# A two-helix minibinder for V-ATPase subunit E

The surface this binder covers on V-ATPase subunit E from Caloramator is mostly helical, with leucine, isoleucine and aromatic side chains bordered by lysines and a short stretch of strand. The binder, 65 residues long, lays two helices across it. All structures and outcomes here come from computation, and none has been measured.

Target sequence, possibly one domain of the protein: MVTIEEKIRLFTELVYQKIEKENKEEIERFNERFKNLIEEKKREFEEEFNRVRDERIKKANEEAQRIVSKAKYEEKRILLKKRDEVFNKFFEDLKIKLEEYTKSNQYKDWLLDSLKKALENKNFKLILTNKDFELLKPYLNGFKVEFDDSLIGGFILEDENRIRIDHSLKALMEDKKEKIGQILFSNL

Starting binder: MSKDEDESDFPNEIMLKIASEVMVDFVNELKKMLKESGGGNREAEKKLRKKGKKMFEELKKMFSE

Predicted structure:
């Protein structure tokens, strides 16, 4: 037989069990929502982090490529400038040494012999440097002479029809200039 | 040809001699720069000597024509 006191006790236990169950379910729903929220924010953060990371890597690679390209361009520019300097230096030195050679007795003897052969025909006008004229003045008596100090050495013969035969060192140097440049740069 | 003192050959011979002297100075300057850049590289010196010899042979051919 169930007493009134036992009925009250059973009712009280049922009420407490219902409240406990409801509280437990509410805590579980909160924990599940909180877990889902954490996972969502974690995923959002990872996506943002990866996007920023990938953008930084891309920018770094682009900057590296720009640096390398600029260095390659500057290297090529410096090399081409150096080649021009070497070429000009070579021909400047060649000109200086040719001018020194024109002071030698070997040059004087050659010039005199060449002029003797050329001046067998007295109708030519002779074009030579002022220095070479003074060197050979006694042998040039009676000839029409014009000065051109740019010749370095040698001479030019001009007939009455203004046809020129160029035996100058300047002309020989200029004639060979392109091929000498090829020799210098094809072997460098 | 040495017994034939043609005036046209003489300017070519002198130009070859003088161009060869300038070339020697140029090759020596390159050897100096190679030495100053951190010591001699035997492979680089061998290549430079070979190129110098080739340059002189090409100069001789150019002025012999």

Each candidate adds mutations to the current lead, initially the starting binder, and is compared with it. Mutations are always in the binder.

## The middle of the interface

The first candidate changes Met15 to Tyr and Glu21 to Val. Met15 sits among the target's Leu94, Leu98, Leu172 and Met173, while Glu21 rests against its Lys97. The candidate ranks lower and is dropped. No reliable bound structure emerges. A rigid, polar-tipped tyrosine may fit poorly where flexible methionine nestles, although Val21 could also be responsible.

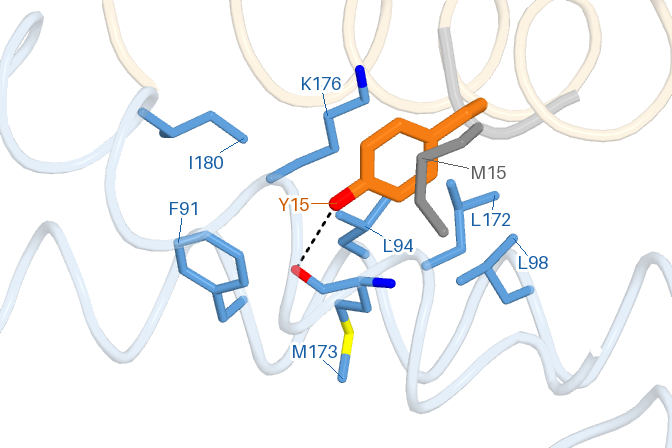
Met15 to Tyr near the target's Leu94, Leu98, Leu172 and Met173, with the old side chain gray, the new one orange and target residues blue. Each close-up shows one of several predicted models, with close polar atoms joined by dashes; the discussion ignores those that don't recur across predictions.

Next come Ile18 to Arg and Met55 to Tyr. In the first helix, Ile18 meets the target's Leu94, Lys97, Leu98 and Tyr101; in the second, Met55 meets its Ile183 and Asn187. This is a poorer predicted binder, again without a trustworthy placement. Burying arginine's charge among leucines is a plausible cause, but tyrosine's bulk may contribute.

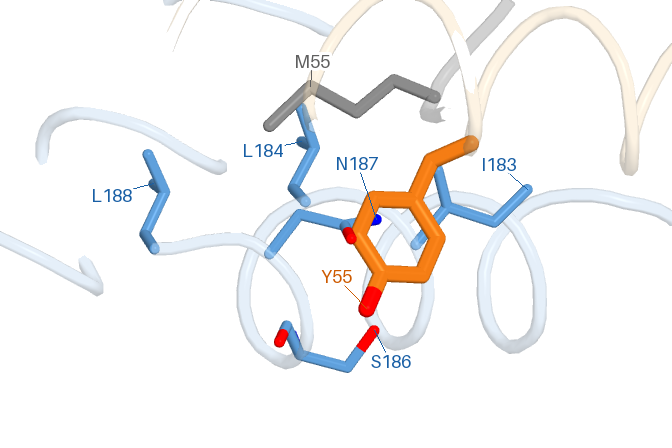
Met55 to Tyr, overlaid on the earlier pose beside the target's Ile183, Leu184 and Asn187.

## Around the target's Lys117 and His167

Glu7 to Ile replaces a salt bridge partner of the target's Lys117. It comes with Glu58 to Gln, at a residue that touches the target's Ile183 and hydrogen-bonds to its Asn187. The pair ranks higher and becomes the current lead. Ile7 lies against Lys117, and Gln58 keeps both of the glutamate's interactions. Nonpolar contact may be worth more than an exposed salt bridge, though neither mutation is tested alone.

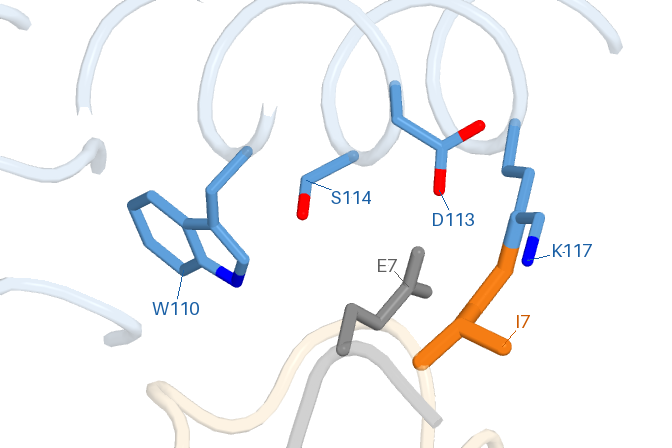
Glu7 to Ile beside the target's Trp110, Ser114 and Lys117.

Pro11, which touches the target's Trp110, is the site of a single mutation, Pro11 to Met. The result is a better predicted binder and is carried forward. Met11 keeps Trp110 and extends to the target's His167, Ser168, Leu169 and Leu172, while the binder's Asp4 gains a hydrogen bond to His167. The longer side chain probably fills space that proline leaves empty.

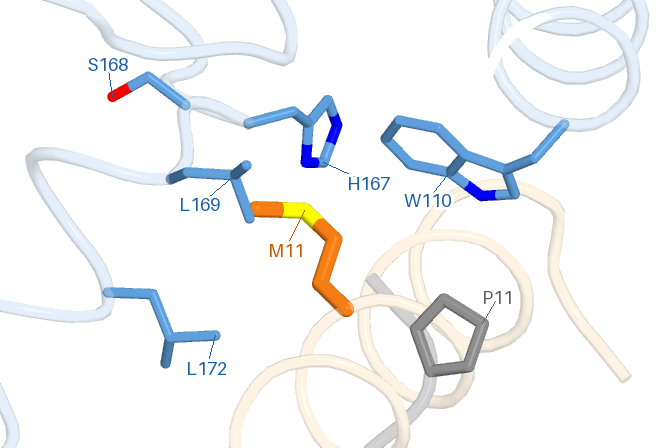
Pro11 to Met among the target's Trp110, His167, Ser168, Leu169 and Leu172.

Ile7 to Trp is paired with Asn12 to Val. Ile7 now contacts the target's Ser114 and His167, and Asn12 only grazes its Leu172 and Lys176. The ranking hardly moves, so the current lead stays. Trp7 reaches the target's Ala171, Leu172 and Asp175, and Val12 remains marginal. The binder's Lys3 loses its contacts and Asp4 its hydrogen bond, perhaps cancelling any gain.

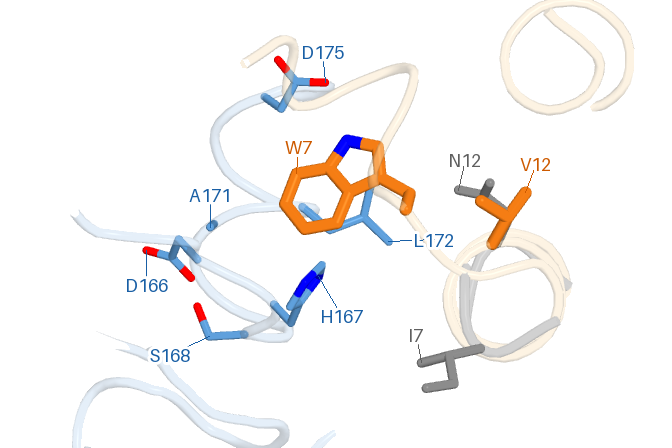
Ile7 to Trp and Asn12 to Val, superimposed near the target's His167, Ala171, Leu172 and Asp175.

## Around the target's Phe90 and Ile180

Another candidate combines Val22 to Ala with Met62 to Leu. Val22 faces the target's Phe90, Asp93, Leu94 and Lys97, and Met62 its Lys176, Lys179 and Ile180. It ranks higher and takes over as the current lead. Ala22 gives up only Asp93, and Leu62 adds Ile183. The binder's Phe26 also reaches Phe90, and its Glu29 pairs with the target's Lys89. A smaller residue at 22 may let the helix settle closer, though Leu62 could equally explain the gain.

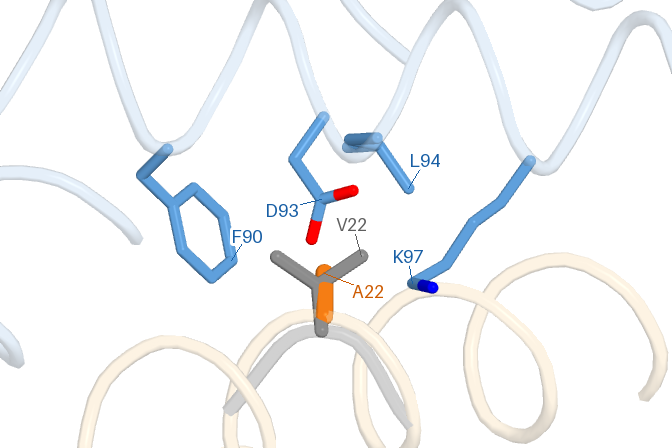
Val22 to Ala facing the target's Phe90, Asp93, Leu94 and Lys97.

Phe26 to Ala and Leu59 to Met follow. The Phe26 ring lies against the target's Val86, Phe90, Leu184 and Leu188, whereas Leu59 just brushes its Ile180 and Ile183. Predicted binding is much poorer, and both mutations are discarded. Met59 contacts Ile180, but Ala26 retains only a glancing touch on Val86. Emptying this hydrophobic patch is the likeliest cause.

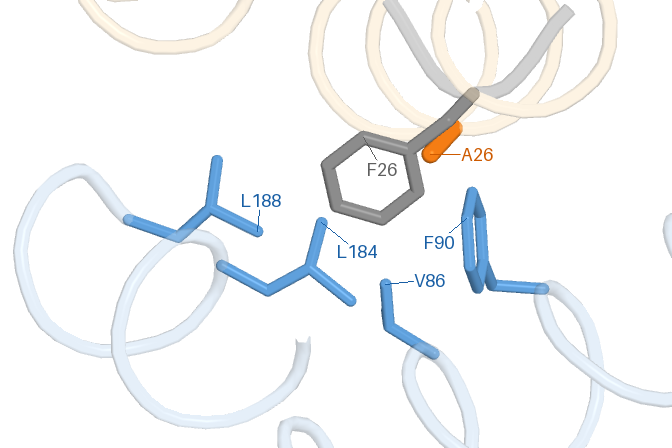
Phe26 to Ala among the target's Val86, Phe90, Leu184 and Leu188.

Ala19 to Phe alters a residue in faint contact with the target's Phe90 and Leu94, and the accompanying Glu29 to Tyr alters the partner of its Lys89. This candidate ranks far below the current lead. Phe19 meets the target's Leu94 and Ile180, and Tyr29 leans on Lys89 without a salt bridge. The binder's Met11 loses His167 and Ser168, and Met15 loses Leu94, suggesting that the added bulk shifts the helix.

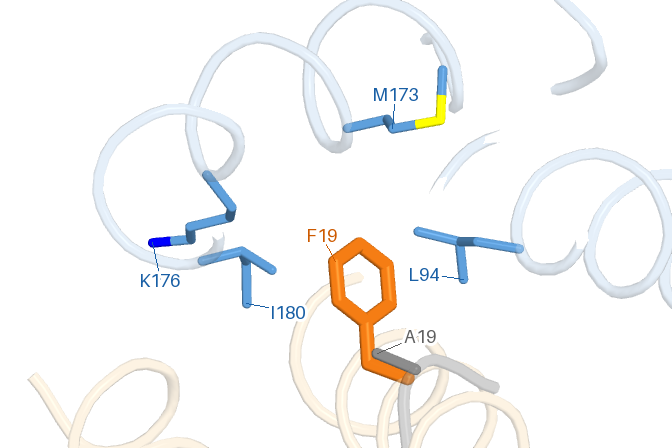
Ala19 to Phe near the target's Leu94, Met173, Lys176 and Ile180.

## The ends of the interface

Ser8 to Arg concerns a residue that skims the target's His167. The candidate ranks about level and is not kept. Arg8 finds no lasting partner and probably points into solvent.

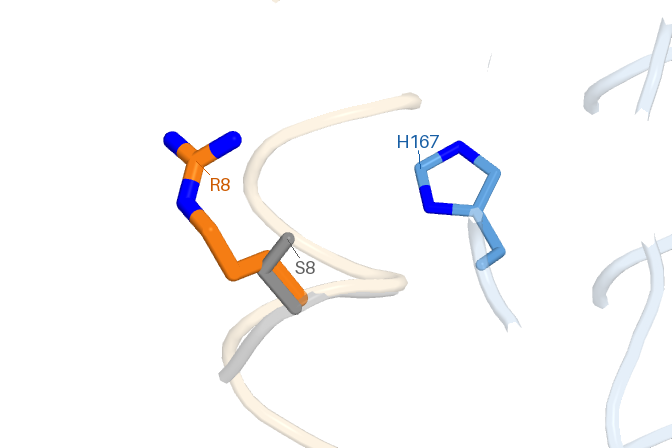
Ser8 to Arg near the target's His167.

Phe63 to Trp enlarges a ring near the end of the second helix, against the target's Lys176 and Ile180. It gives a poorer predicted binder. Trp63 has the same partners, but the binder's Met11 loses the target's Leu172. The larger ring may disturb nearby packing without reaching anything new.

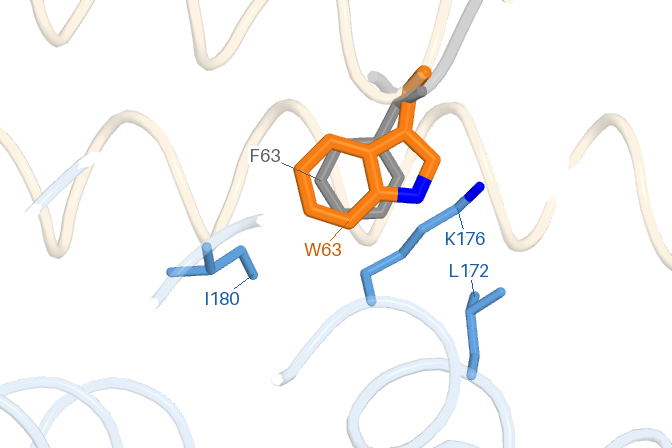
Phe63 to Trp beside the target's Leu172, Lys176 and Ile180.

Phe10 to Trp and Glu29 to Pro change residues that contact the target's Trp110 and Lys89, respectively. Together they rank lower and are set aside. Trp10 still touches Trp110, while Pro29 has no stable target contact. Proline removes the salt bridge and tends to distort helices, making it the stronger suspect.

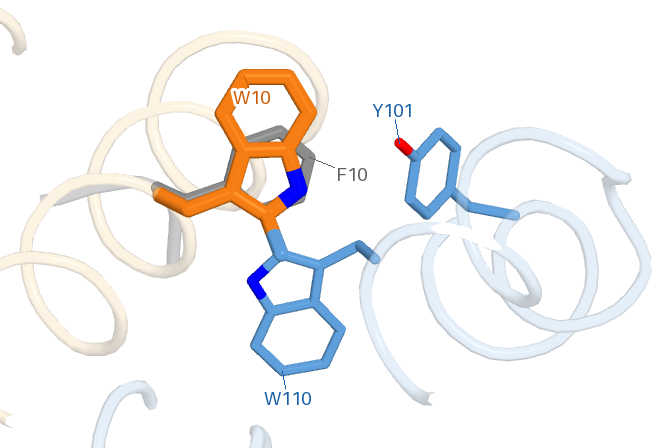
Phe10 to Trp beside the target's Tyr101 and Trp110.

Glu29 to Asp shortens the acid paired with the target's Lys89. Predicted binding is essentially unchanged, and the current lead keeps glutamate. Asp29 still forms the salt bridge, which suggests that either length of acid serves here.

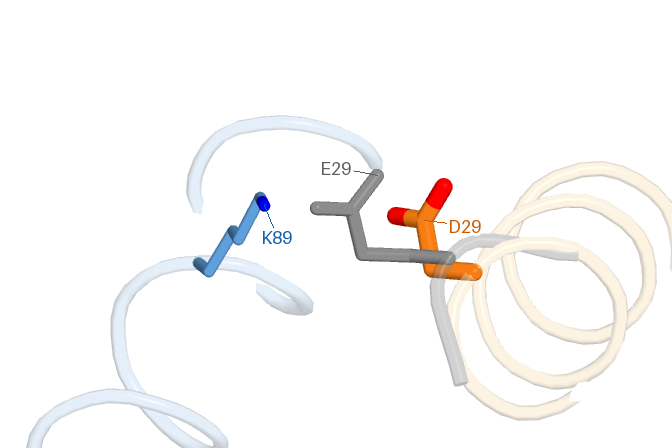
Glu29 to Asp opposite the target's Lys89.

Phe10 to Glu comes with Met23 to Leu. Phe10 rests on the target's Trp110, and Met23 on its Phe90 and Leu184. This candidate ranks higher and becomes the current lead. Glu10 stays against Trp110, hydrogen-bonds to it and forms a salt bridge with the target's Lys117, despite the nearby negative charge of its Asp113. Leu23 touches its neighbors only lightly, and the binder's Lys17 gains a hydrogen bond to the target's Gln106. The new polar interactions offer a likely explanation, although Leu23 may share the credit.

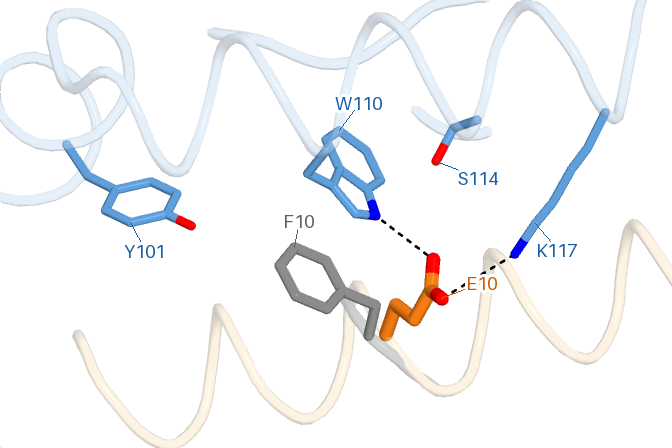
Phe10 to Glu near the target's Tyr101, Trp110, Ser114 and Lys117.

Lys54 to Thr shortens a second-helix residue lying against the target's Asn187. It ranks much the same and is not adopted. Thr54 scarcely reaches Asn187, so this contact seems to matter little.

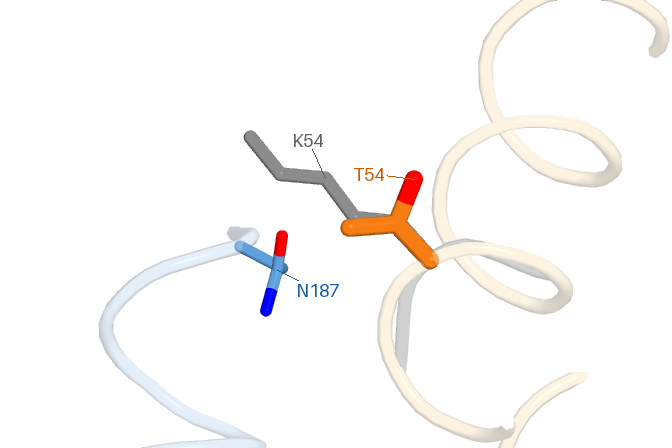
Lys54 to Thr beside the target's Asn187.

## Along the first helix and its flanks

Lys17 to Glu and Glu21 to Lys swap the charges of residues contacting the target's Gln106 and Lys97, respectively. The swap makes a poorer predicted binder. Glu17 has no consistent partner, and Lys21 still lies against Lys97. The lost hydrogen bond, repulsion between the lysines or both could account for the drop.

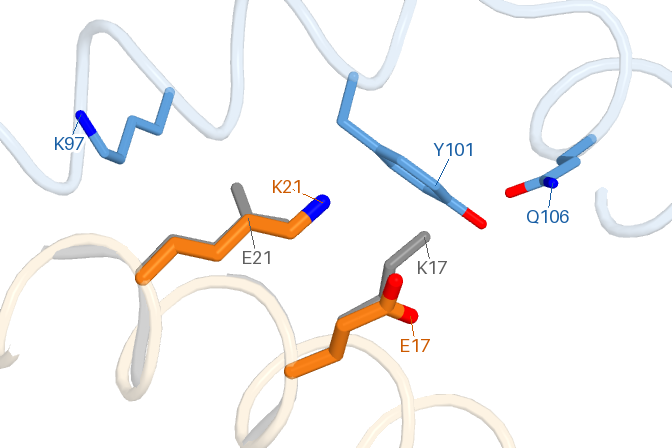
Lys17 to Glu and Glu21 to Lys near the target's Lys97, Tyr101 and Gln106.

Ala19 to Glu and Leu23 to Val modify residues that lightly touch the target's Phe90, along with its Leu94 and Leu184, respectively. The candidate falls below the current lead in rank. Glu19 forms a salt bridge with the target's Lys176, and Val23 contacts Phe90, but the binder's Ile18 loses Leu94 and Lys17 loses its hydrogen bond. As with phenylalanine, a larger residue at 19 may displace the helix, though both were tested alongside another mutation.

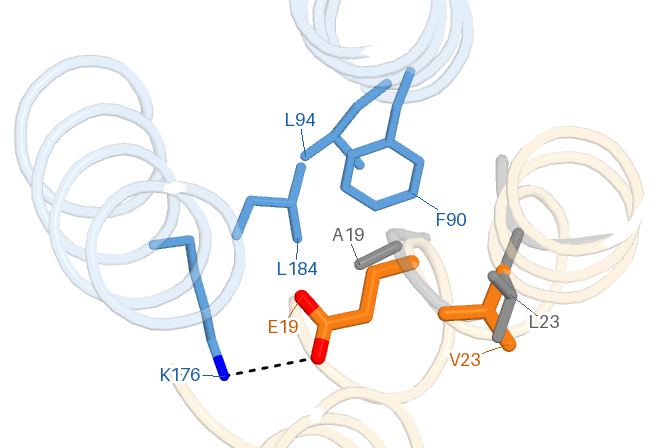
Ala19 to Glu and Leu23 to Val among the target's Phe90, Leu94, Lys176 and Leu184.

Ser8 to Arg is tried on the updated lead, where the serine still skims the target's His167. Again the ranking is about equal and the mutation is left out. Arg8 once more lacks a steady partner.

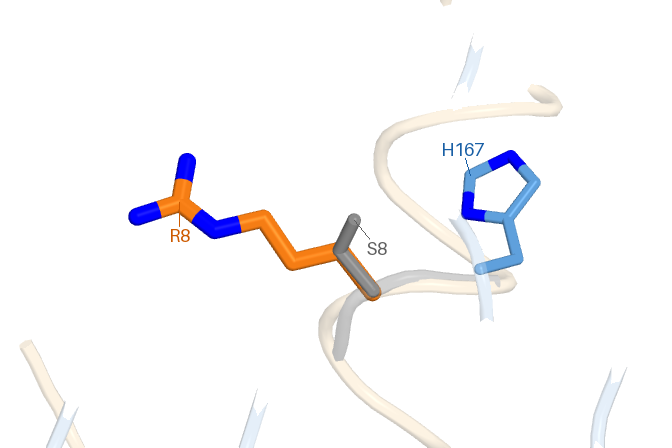
Ser8 to Arg beside the target's His167.

Met33 to Glu and Lys47 to Glu involve one residue in each helix, neither in sustained contact with the target. The candidate is a comparable predicted binder, and the current lead stands. Glu33 gains a salt bridge with the target's Lys82, Glu47 stays unengaged, and the binder's Lys17 loses its hydrogen bond. A peripheral charge pair apparently adds little.

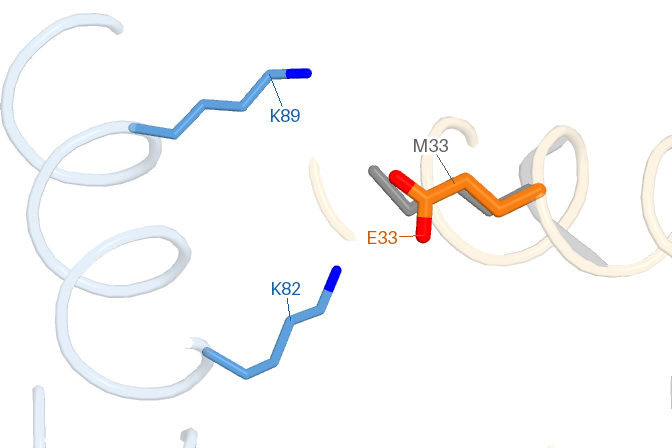
Met33 to Glu near the target's Lys82 and Lys89.

## The whole complex

The best design carries Glu7 to Ile, Phe10 to Glu, Pro11 to Met, Val22 to Ala, Met23 to Leu, Glu58 to Gln and Met62 to Leu. It ranks far higher than the starting binder, and its interface is predicted with confidence.

Final binder: MSKDEDISDEMNEIMLKIASEALVDFVNELKKMLKESGGGNREAEKKLRKKGKKMFEQLKKLFSE

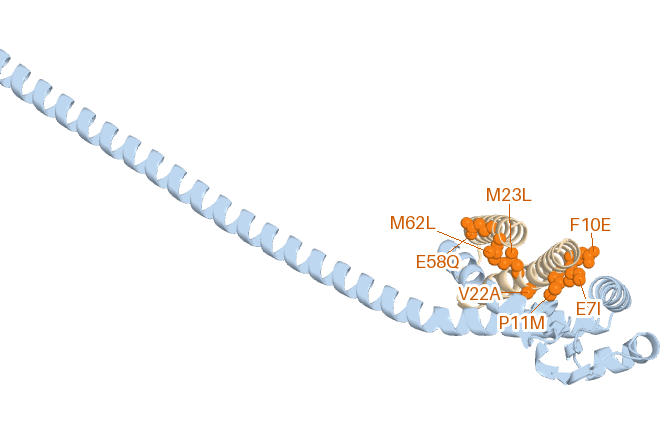
The final complex, with the target pale blue, the binder pale orange and side chains that differ from the start as orange spheres.

## What the target wants

The predictions favor a hydrophobic stripe along the binder's first helix. Methionine at 11 reaches from the target's Trp110 to its Leu172, and is the only gain traced to a single mutation. Met15 and Ile18 cover the target's Leu94 and Leu98, and Phe26 covers its Val86, Phe90 and Leu184. Between them, alanine appears to suit positions 19 and 22. On the second helix, Met55, Leu62 and Phe63 line the target from Lys176 to Leu188, with Gln58 hydrogen-bonding to its Asn187.

At the border, the predictions favor isoleucine at 7, glutamate at 10 facing the target's Trp110 and Lys117, and an acid at 29 facing its Lys89. Lys17 and Glu21 do better than the reversed pair, while positions 8, 33, 47 and 54 tolerate the changes tried.

The predictions disfavor tryptophan at 63. From paired mutations, and so less certainly, they also argue against tyrosine at 15 or 55, arginine at 18, large residues at 19, alanine at 26 and proline at 29.